# Reshaping a minibinder against a flavin reductase

The target was the FAD-binding FR-type domain of a probable flavin reductase from Aliivibrio fischeri.

Target sequence: MIVDGRVSKIVLASIKNNIYKVFITVNSPIKFIAGQFVMVTINGKKCPFSIANCPTKNHEIELHIGSSNKDCSLDIIEYFVDALVEEVAIELDAPHGNAWLR

The starting design, a helical minibinder of 91 residues: QDEMDELYEKLFEFKKALSPSSKNSELYREARIIFRLFLKILRRRKSENAEKFEKFFARLEAEPPKPKDNVDEEEAEKILEKFYKEVNELQ

Predicted starting complex, target first:
């Protein structure tokens, strides 16, 4: 299901571990189960992101962006920073993935 | 005034030490991210300093700093850590 979201804030959660938290307010609630993910198209590539917030909060999506390769995660975080700064809606394709045994 | 102006000046000097093409390009990109978040917060709060920092940022974007061989990464990370904590608290 495609929904529109707007990045509401970005928090640098850990310099040491290179983790950014991206908070996205969605225009339509997303029904998801723990372990599912969203797809976002970044520079023409569909990128999966685990949904980090509790499924009971379905009007906001929290993503954790980080990897051992800082260049890759910085490319991704710069995309979300652009969306925040320019106040541009982004499309989220959600939910994806199979729920693990519940 | 003042603490933010000091952080701004230190970030400017820090950015002069870094280059997108250097070993420390990740630190430069992180600094840029934090600075853009800071500008967004100043705009949301309608800060009188927003225009000053926007002009500074536009200048840095137009004339990126030249590479340097002897950047002190520990000092740079401490400056960035202080700055992003300020940004996070303002959100």
């Amino acid at each position: 299901m495609i929904v529109d979201g707007r990045v509401s804030k970005i928090v640098l959660a850990s310099i040491k571990n290179n983790i950014y938290k991206v908070f996205i307010t969605v225009n339509s609630p997303i029904k998801f189960i723990a372990g599912q993910f969203v797809m976002v198209t970044i520079n023409g590539k569909k990128c999966p992101f685990s949904i980090a917030n509790c499924p009971t909060k379905n009007h906001e999506i929290e993503l954790h962006i980080g990897s051992s390769n800082k260049d890759c995660s910085l490319d991704i975080i710069e995309y979300f920073v652009d969306a925040l700064v320019e106040e541009v809606a982004i499309e989220l394709d959600a939910p994806h993935g199979n729920a693990w045994l519940r | 005034q003042d603490e933010m102006d000091e952080l701004y000046e230190k970030l400017f000097e820090f950015k002069k030490a870094l280059s997108p093409s250097s070993k420390n390009s990740e630190l430069y990109r992180e600094a840029r991210i934090i600075f853009r978040l800071f500008l967004k917060i100043l705009r949301r709060r309608k800060s009188e300093n927003a225009e000053k920092f926007e002009k500074f940022f536009a200048r840095l974007e137009a004339e990126p700093p030249k590479p340097k061989d002897n950047v002190d990464e520990e000092e740079a990370e401490k400056i960035l850590e202080k700055f992003y904590k300020e940004v996070n608290e303002l959100q």

The site had two parts. A helical stretch of the target mixed acidic D75, E78 and D82 with hydrophobic L74, V81, L84 and V85, and faced binder helix 2. Beside it, target strands and a loop presented I10, V11, L12, I15 and Y20, largely to binder helix 4 and the chain's end.

Every structure and binding outcome here was computed, not measured. Each variant was made from the running best, initially the starting design, and all mutations were in the binder.

## 1. R29->M/E81->I/Q91->L

R29 in helix 2 formed salt bridges with target D71, D75 and E78. E81 in helix 4 lay against target I15, and the terminal Q91 hydrogen-bonded to the target backbone at I10. The predicted outcome for engagement of the target was a large loss. No reliable pose emerged, but removing a charge pairing and a polar side chain together plausibly loosened both parts of the interface.

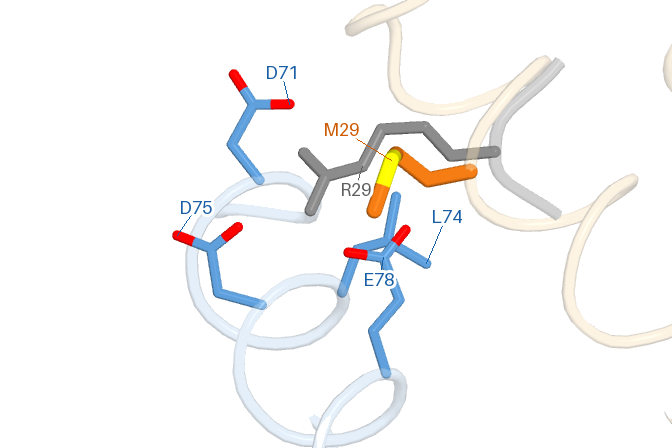
R29->M laid onto the earlier pose, with the old side chain gray, the new one orange and target D71, L74, D75 and E78 blue. Here and below, any dashes link polar atoms that lie close in one sampled model; some don't hold up in repeat predictions, and the text doesn't count them.

## 2. R29->G/E30->D/N88->V

Next to R29 and its acidic partners, E30 paired with target K70. N88 in helix 4 touched target V11 and hydrogen-bonded to the L12 backbone. With these mutations, the binder was expected to bind far less tightly. It could not be placed with confidence. Glycine offers no charge and destabilizes helices, which may have contributed.

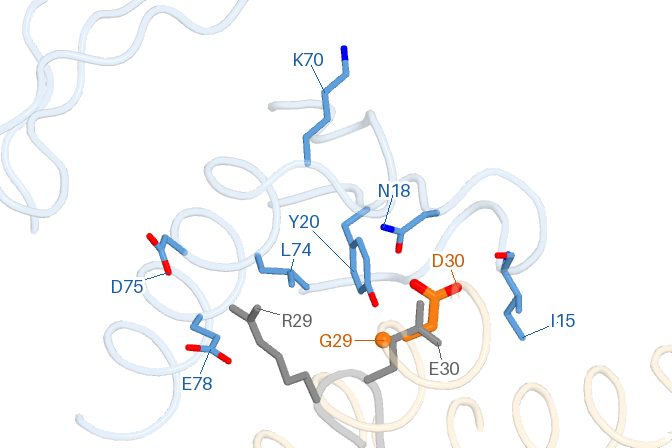
E30->D and R29->G near target Y20, K70, L74, D75 and E78.

## 3. A17->K/K40->N

A17 in helix 1 had no lasting target contact, while K40 in helix 2 lay on target L84 and V85 and paired with E87. Carrying both mutations, the binder was predicted to bind better than the running best, and replaced it. N40 only grazed target L84 and V85, and K17 stayed out of contact, so the contacts did not explain the gain.

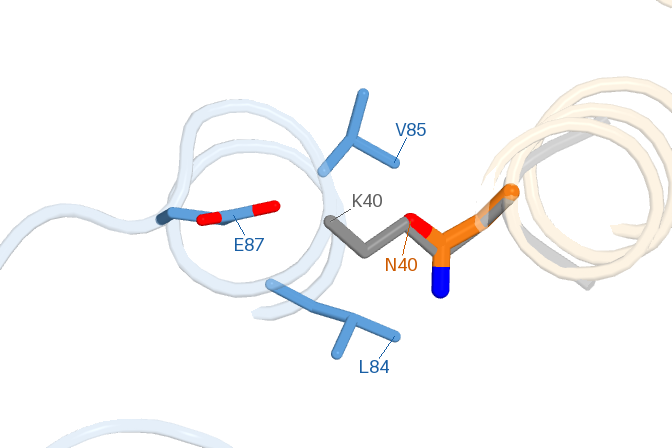
K40->N beside target L84, V85 and E87.

## 4. R36->I/R43->V/R44->N/N88->F

In helix 2, R36 rested on target V81 and paired with D82, R43 brushed target V85, and R44 brushed target S8 and L84. N88 still held the target's L12 backbone. The predictions suggested that this binder might well bind far less avidly. There was no dependable pose; losing a salt bridge and a hydrogen bond to hydrophobic replacements was a likely cause.

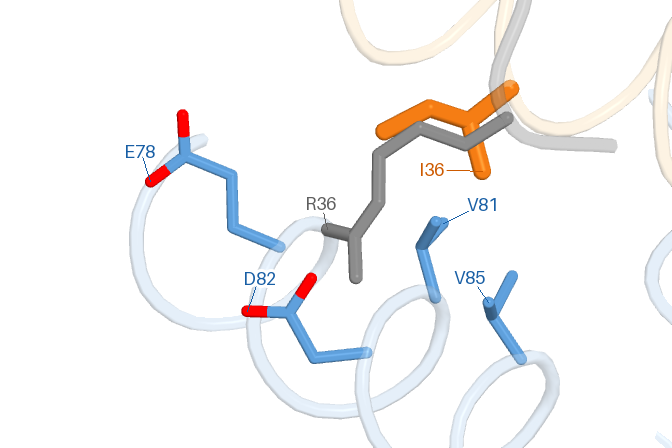
R36->I near target E78, V81, D82 and V85.

## 5. R36->Y/R44->S

R36 supplied the salt bridge to target D82, whereas R44 only skimmed the site's edge. This variant was one to drop, predicted to bind worse. Y36 covered target V81 and V85 without the salt bridge, and S44 made no lasting contact. Hydrophobic contact apparently did not make up for the missing charge.

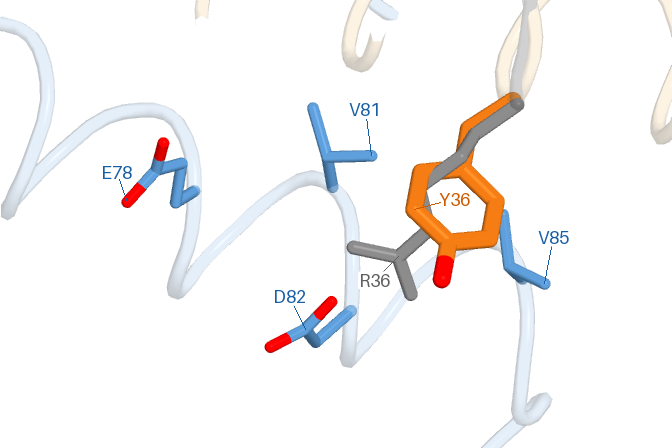
R36->Y with target E78, V81, D82 and V85.

## 6. R29->N/R36->K/R43->H/N88->V

R29 and R36 engaged the target's acidic stretch, R43 grazed target V85, and N88 bonded to the target strand. The computed outcome for target engagement was a large loss. No trustworthy pose was found. Since lysine preserved the charge at 36, suspicion fell more on the other mutations.

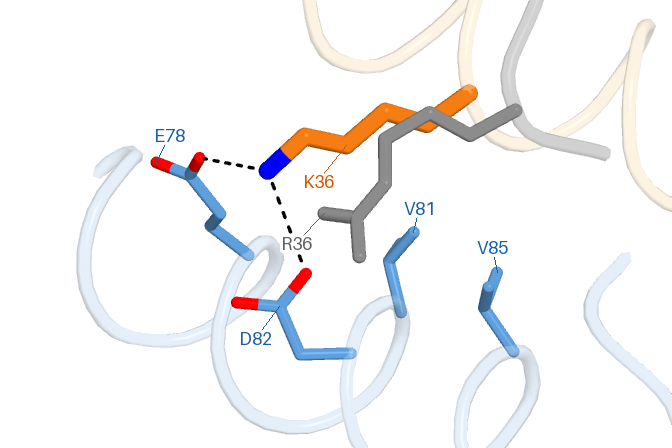
R36->K near target E78, V81, D82 and V85.

## 7. R29->L/I33->M/R44->K/E81->D

R29 touched target L74 as well as the acids, and I33, a helical turn along, sat against target Y20 and E78. R44 skimmed target S8 and L84, and E81 met target I15. With these mutations, the binder was expected to bind much less tightly. L29 kept only target L74, M33 reached target Y20, I77 and V81, and binder E30 lost target K70. The vanished salt bridges probably outweighed the new packing.

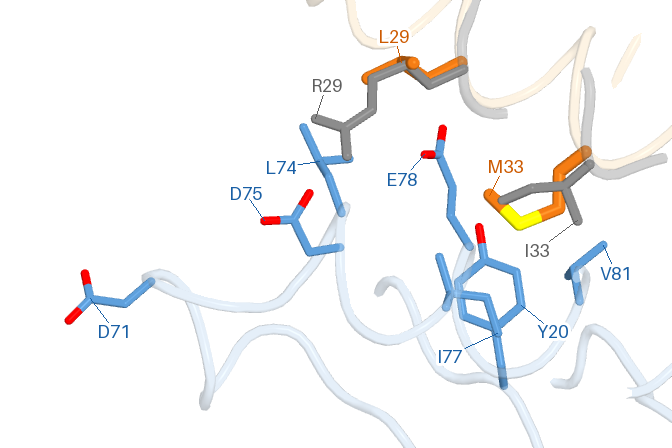
I33->M and R29->L among target Y20, L74, D75, I77, E78 and V81.

## 8. E26->K/N40->L/R43->W/Q91->Y

E26 in helix 2 lay on target K70 and L74, near the like-charged D71. N40 and R43 grazed the target around V85, and Q91 bonded to the target's I10 backbone. Carrying these mutations, the binder was modelled as binding worse than the running best. L40 settled on target L84 and Y91 kept the backbone bond, but salt bridges to target D71 and K70 disappeared, perhaps costing more than was gained.

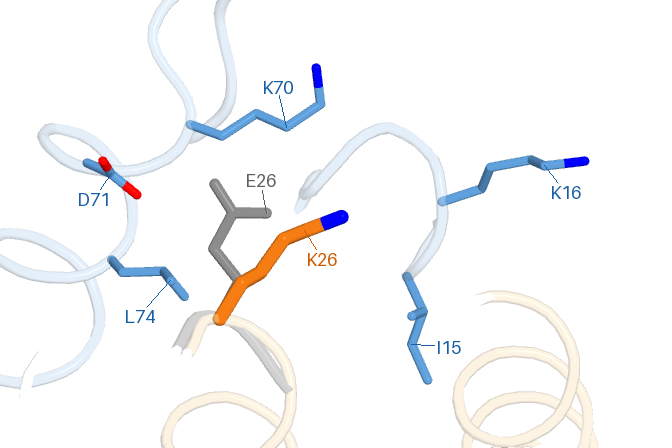
E26->K near target K70, D71 and L74.

## 9. R44->F/E77->D/E81->L/N88->H

R44 was peripheral. Along helix 4, E77 brushed target I15 and K70, E81 rested on target I15, and N88 held target V11 and L12. By the predictions, this binder might well bind less avidly. None of the new residues kept a steady contact, suggesting that helix 4 had lost much of its hold.

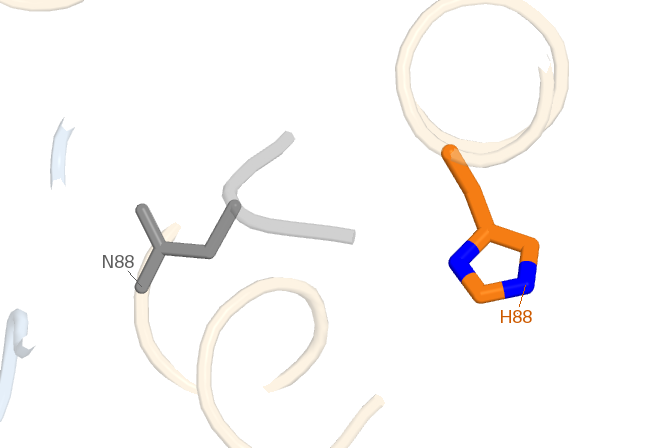
N88->H, with the old binder laid onto the new pose and no target residue close enough to draw.

## 10. E26->R/R29->Y/E30->D/E77->S

E26 and E30 met target K70, R29 bridged to the target's acids, and E77 lightly touched target I15 and K70. This variant brought no clear predicted gain or loss, and was not carried forward. R26 and Y29 lay on target L74, D30 hydrogen-bonded to target Y20, and binder R32 and R36 both paired with target E78. These new interactions may have compensated for losing R29.

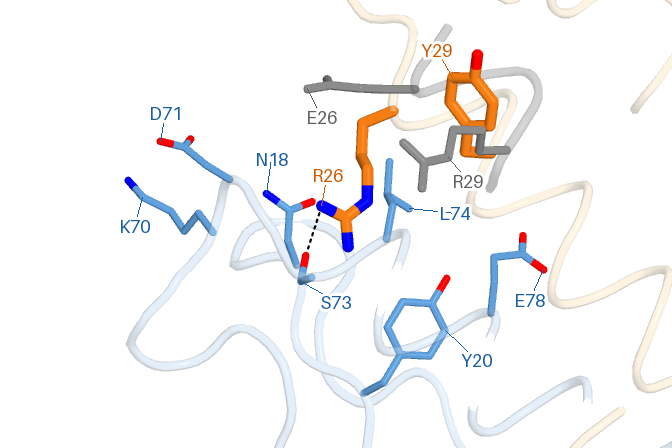
E26->R and R29->Y with target N18, Y20, K70, D71, L74 and E78.

## 11. S19->R/F57->I/Y84->R/N88->K

S19 in helix 1 and F57 in helix 3 had no regular target contact. In helix 4, Y84 leaned on target L12, whose backbone bonded to binder N88. The predicted outcome for engagement was an improvement, making this the running best.

The pose shifted. R84 hydrogen-bonded to target N18 and Y20, K88 stretched over target L12, A13 and I15, and binder R32 paired with target D82. Long side chains with polar tips seemed to suit this mixed surface, though no single mutation could be credited.

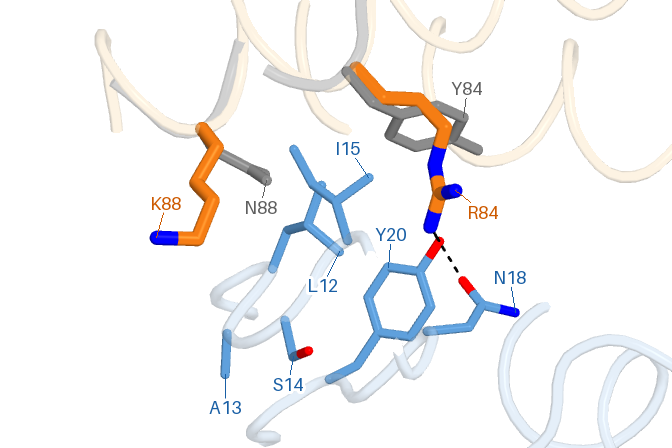
Y84->R and N88->K near target L12, A13, I15, N18 and Y20, with the old binder laid onto the new pose.

## 12. R32->M/N40->P/R84->Q

R32 in helix 2 paired with target D82, N40 now rested on target L84, and R84 bonded to target N18 and Y20. With these mutations, the binder was expected to bind less tightly. M32 lost contact, P40 only grazed target L84, and Q84 lay on target L12 and I15 without those hydrogen bonds. Lost polar interactions, or helix strain from proline, could have been responsible.

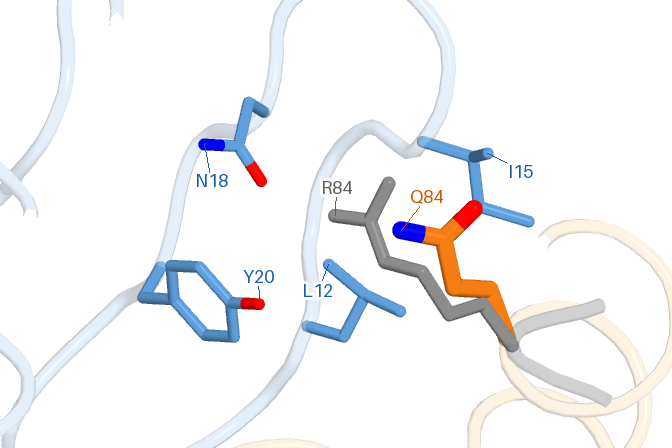
R84->Q beside target L12, I15, N18 and Y20.

## 13. R29->K/L37->F/L39->F/E81->H

R29 engaged target L74, D75 and E78. Further along helix 2, L37 nestled among target I10, Y20 and V81, and L39 brushed target V85. E81 grazed target I15. Carrying these mutations, the binder was predicted to bind far worse than the running best. K29 retained only target D75, F37 kept target I10 and Y20, and F39 met target V85. Binder I33 lost target Y20, hinting at crowding by the ring at 37, while lysine may have been a poorer bridge between the acids.

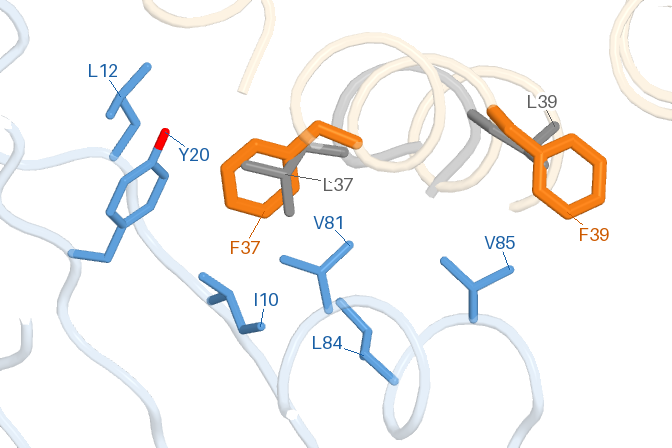
L37->F and L39->F among target I10, Y20, V81, L84 and V85.

## 14. E26->D/E30->L/L37->Y/R43->K

E26 and E30 only skimmed target L74, L37 occupied its hydrophobic patch, and R43 hydrogen-bonded to the target's V85 backbone. The modelling indicated that this binder might well bind far less avidly. D26 and L30 lay on target L74 and Y37 bonded to the target's I10 backbone, but K43 lost contact. Binder I33 again left target Y20, consistent with an aromatic ring being too bulky at 37.

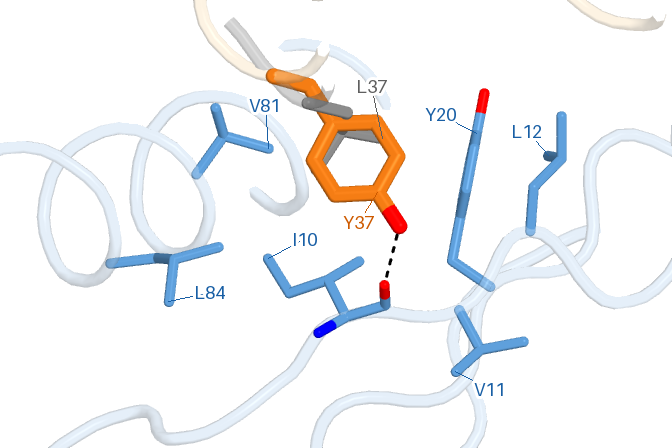
L37->Y with target I10, V11, L12, Y20 and V81.

## 15. E26->Y/N40->I/R43->M/Q91->Y

E26 brushed target L74 and N40 lay on target L84, while R43 and Q91 bonded to the target backbone at V85 and L12, respectively. This variant was one to drop, with far worse predicted binding. Its placement was uncertain, so the loss of those backbone bonds was only a possible explanation.

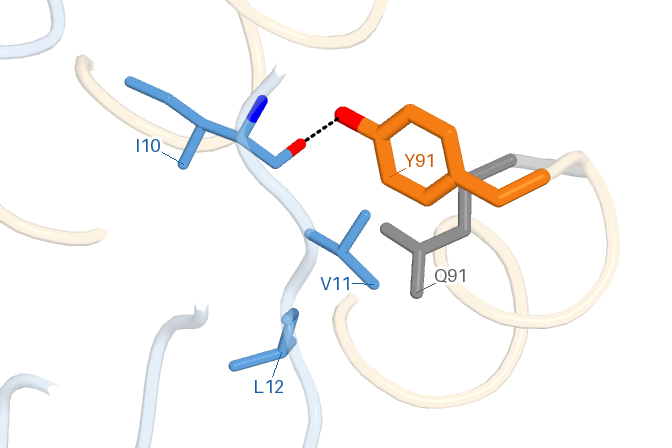
Q91->Y beside target I10, V11 and L12.

## 16. R44->E/E81->M/Q91->L

R44 grazed target K9, E81 grazed target I15, and Q91 lay along target V11 and L12, bonding to the backbone. The computed outcome for engagement was a large loss. The pose moved, none of the new residues held a contact, and binder R84 lost its bond to target N18. Q91 had the most to lose, making its replacement the likeliest cause.

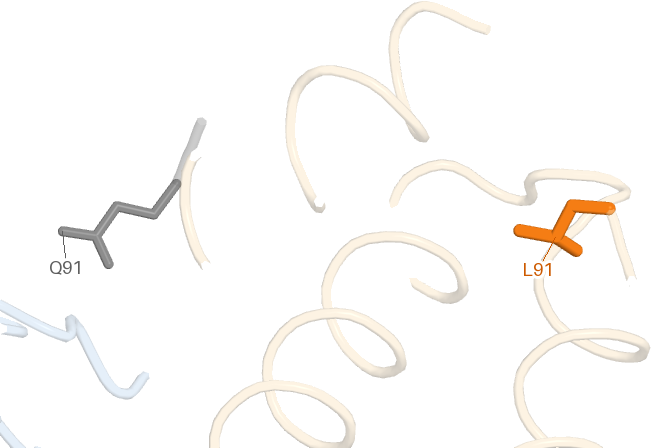
Q91->L, with the old binder laid onto the new pose and no target residue near enough to draw.

## 17. K16->E/I34->L/E48->K/I79->E

I34 in helix 2 just reached target L12. K16 in helix 1, E48 in a loop and I79 in helix 4 had no steady partner on the target. With these mutations, the binder was expected to bind more tightly, and became the running best. The new residues made no lasting contacts, although binder R84 gained target L12 and Q91 regained the target's I10 backbone. The benefit was presumably indirect.

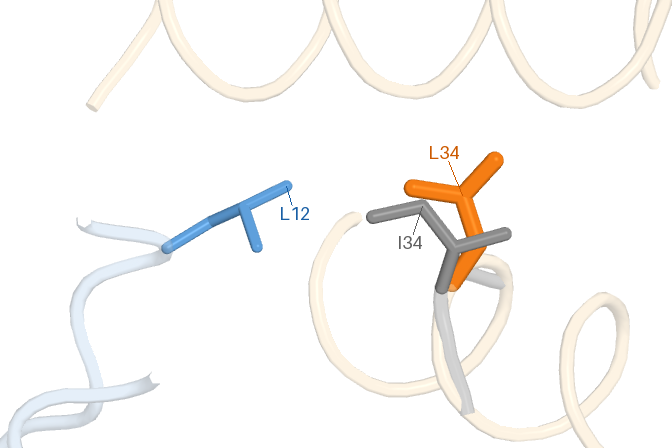
I34->L near target L12.

## 18. Q1->N/R36->K/R44->E

The N-terminal Q1 and R44 had no steady contacts, while R36 covered target V81 and V85 and paired with target D82 and E86. Carrying these mutations, the binder was predicted to bind better than the running best, and was kept. K36 retained all those partners except target E86, and E44 grazed target S8. The contacts did not account for the gain, but R36->K and R44->E, both earlier seen in poor variants, proved acceptable in this setting.

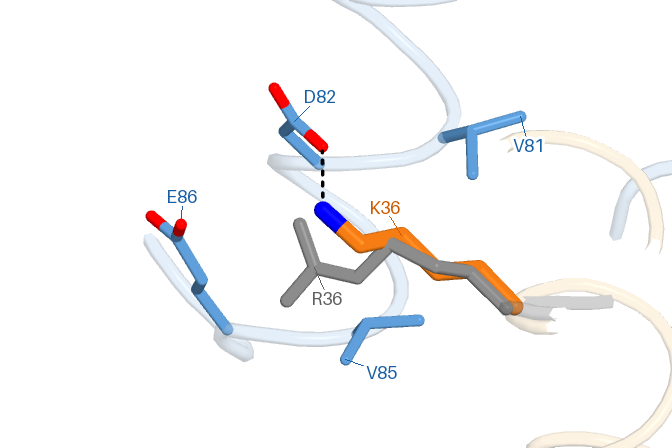
R36->K with target V81, D82, V85 and E86.

## What this target wants from a binder

Variant 18 was the overall best, predicted to bind far better than the start, with a confidently modelled interface. It combined the mutations of variants 3, 11, 17 and 18.

Final sequence: NDEMDELYEKLFEFKEKLRPSSKNSELYREARILFKLFLNILRERKSKNAEKFEKFIARLEAEPPKPKDNVDEEEAEKELEKFRKEVKELQ

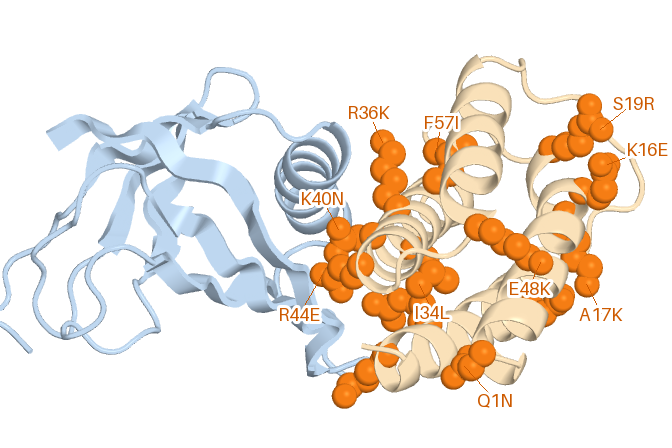
The final complex, with the target pale blue, the binder pale orange and side chains that differ from the start as orange spheres.

The predictions favored positive charge along binder helix 2, facing the target's acids: R29 for D75 and E78, R32 for E78, and lysine or arginine at 36 for D82. Among these, they favored moderate aliphatic side chains, with I33 against target Y20 and I77, and L37 against target I10 and Y20. Binder N40 and R43 finished that edge at target L84 and the V85 backbone.

On the strand side, they favored long side chains with polar tips: R84 bonding to target N18 and Y20, K85 and K88 lying over target I15, and Q91 bonding to the target backbone at I10 and L12.

They disfavored variants that removed helix 2's salt bridges without compensation, put aromatic rings at 37, placed hydrophobic residues at 40, 88 or 91, or replaced binder R43 or E81. Because mutations always came in groups, these were trends across variants rather than isolated effects.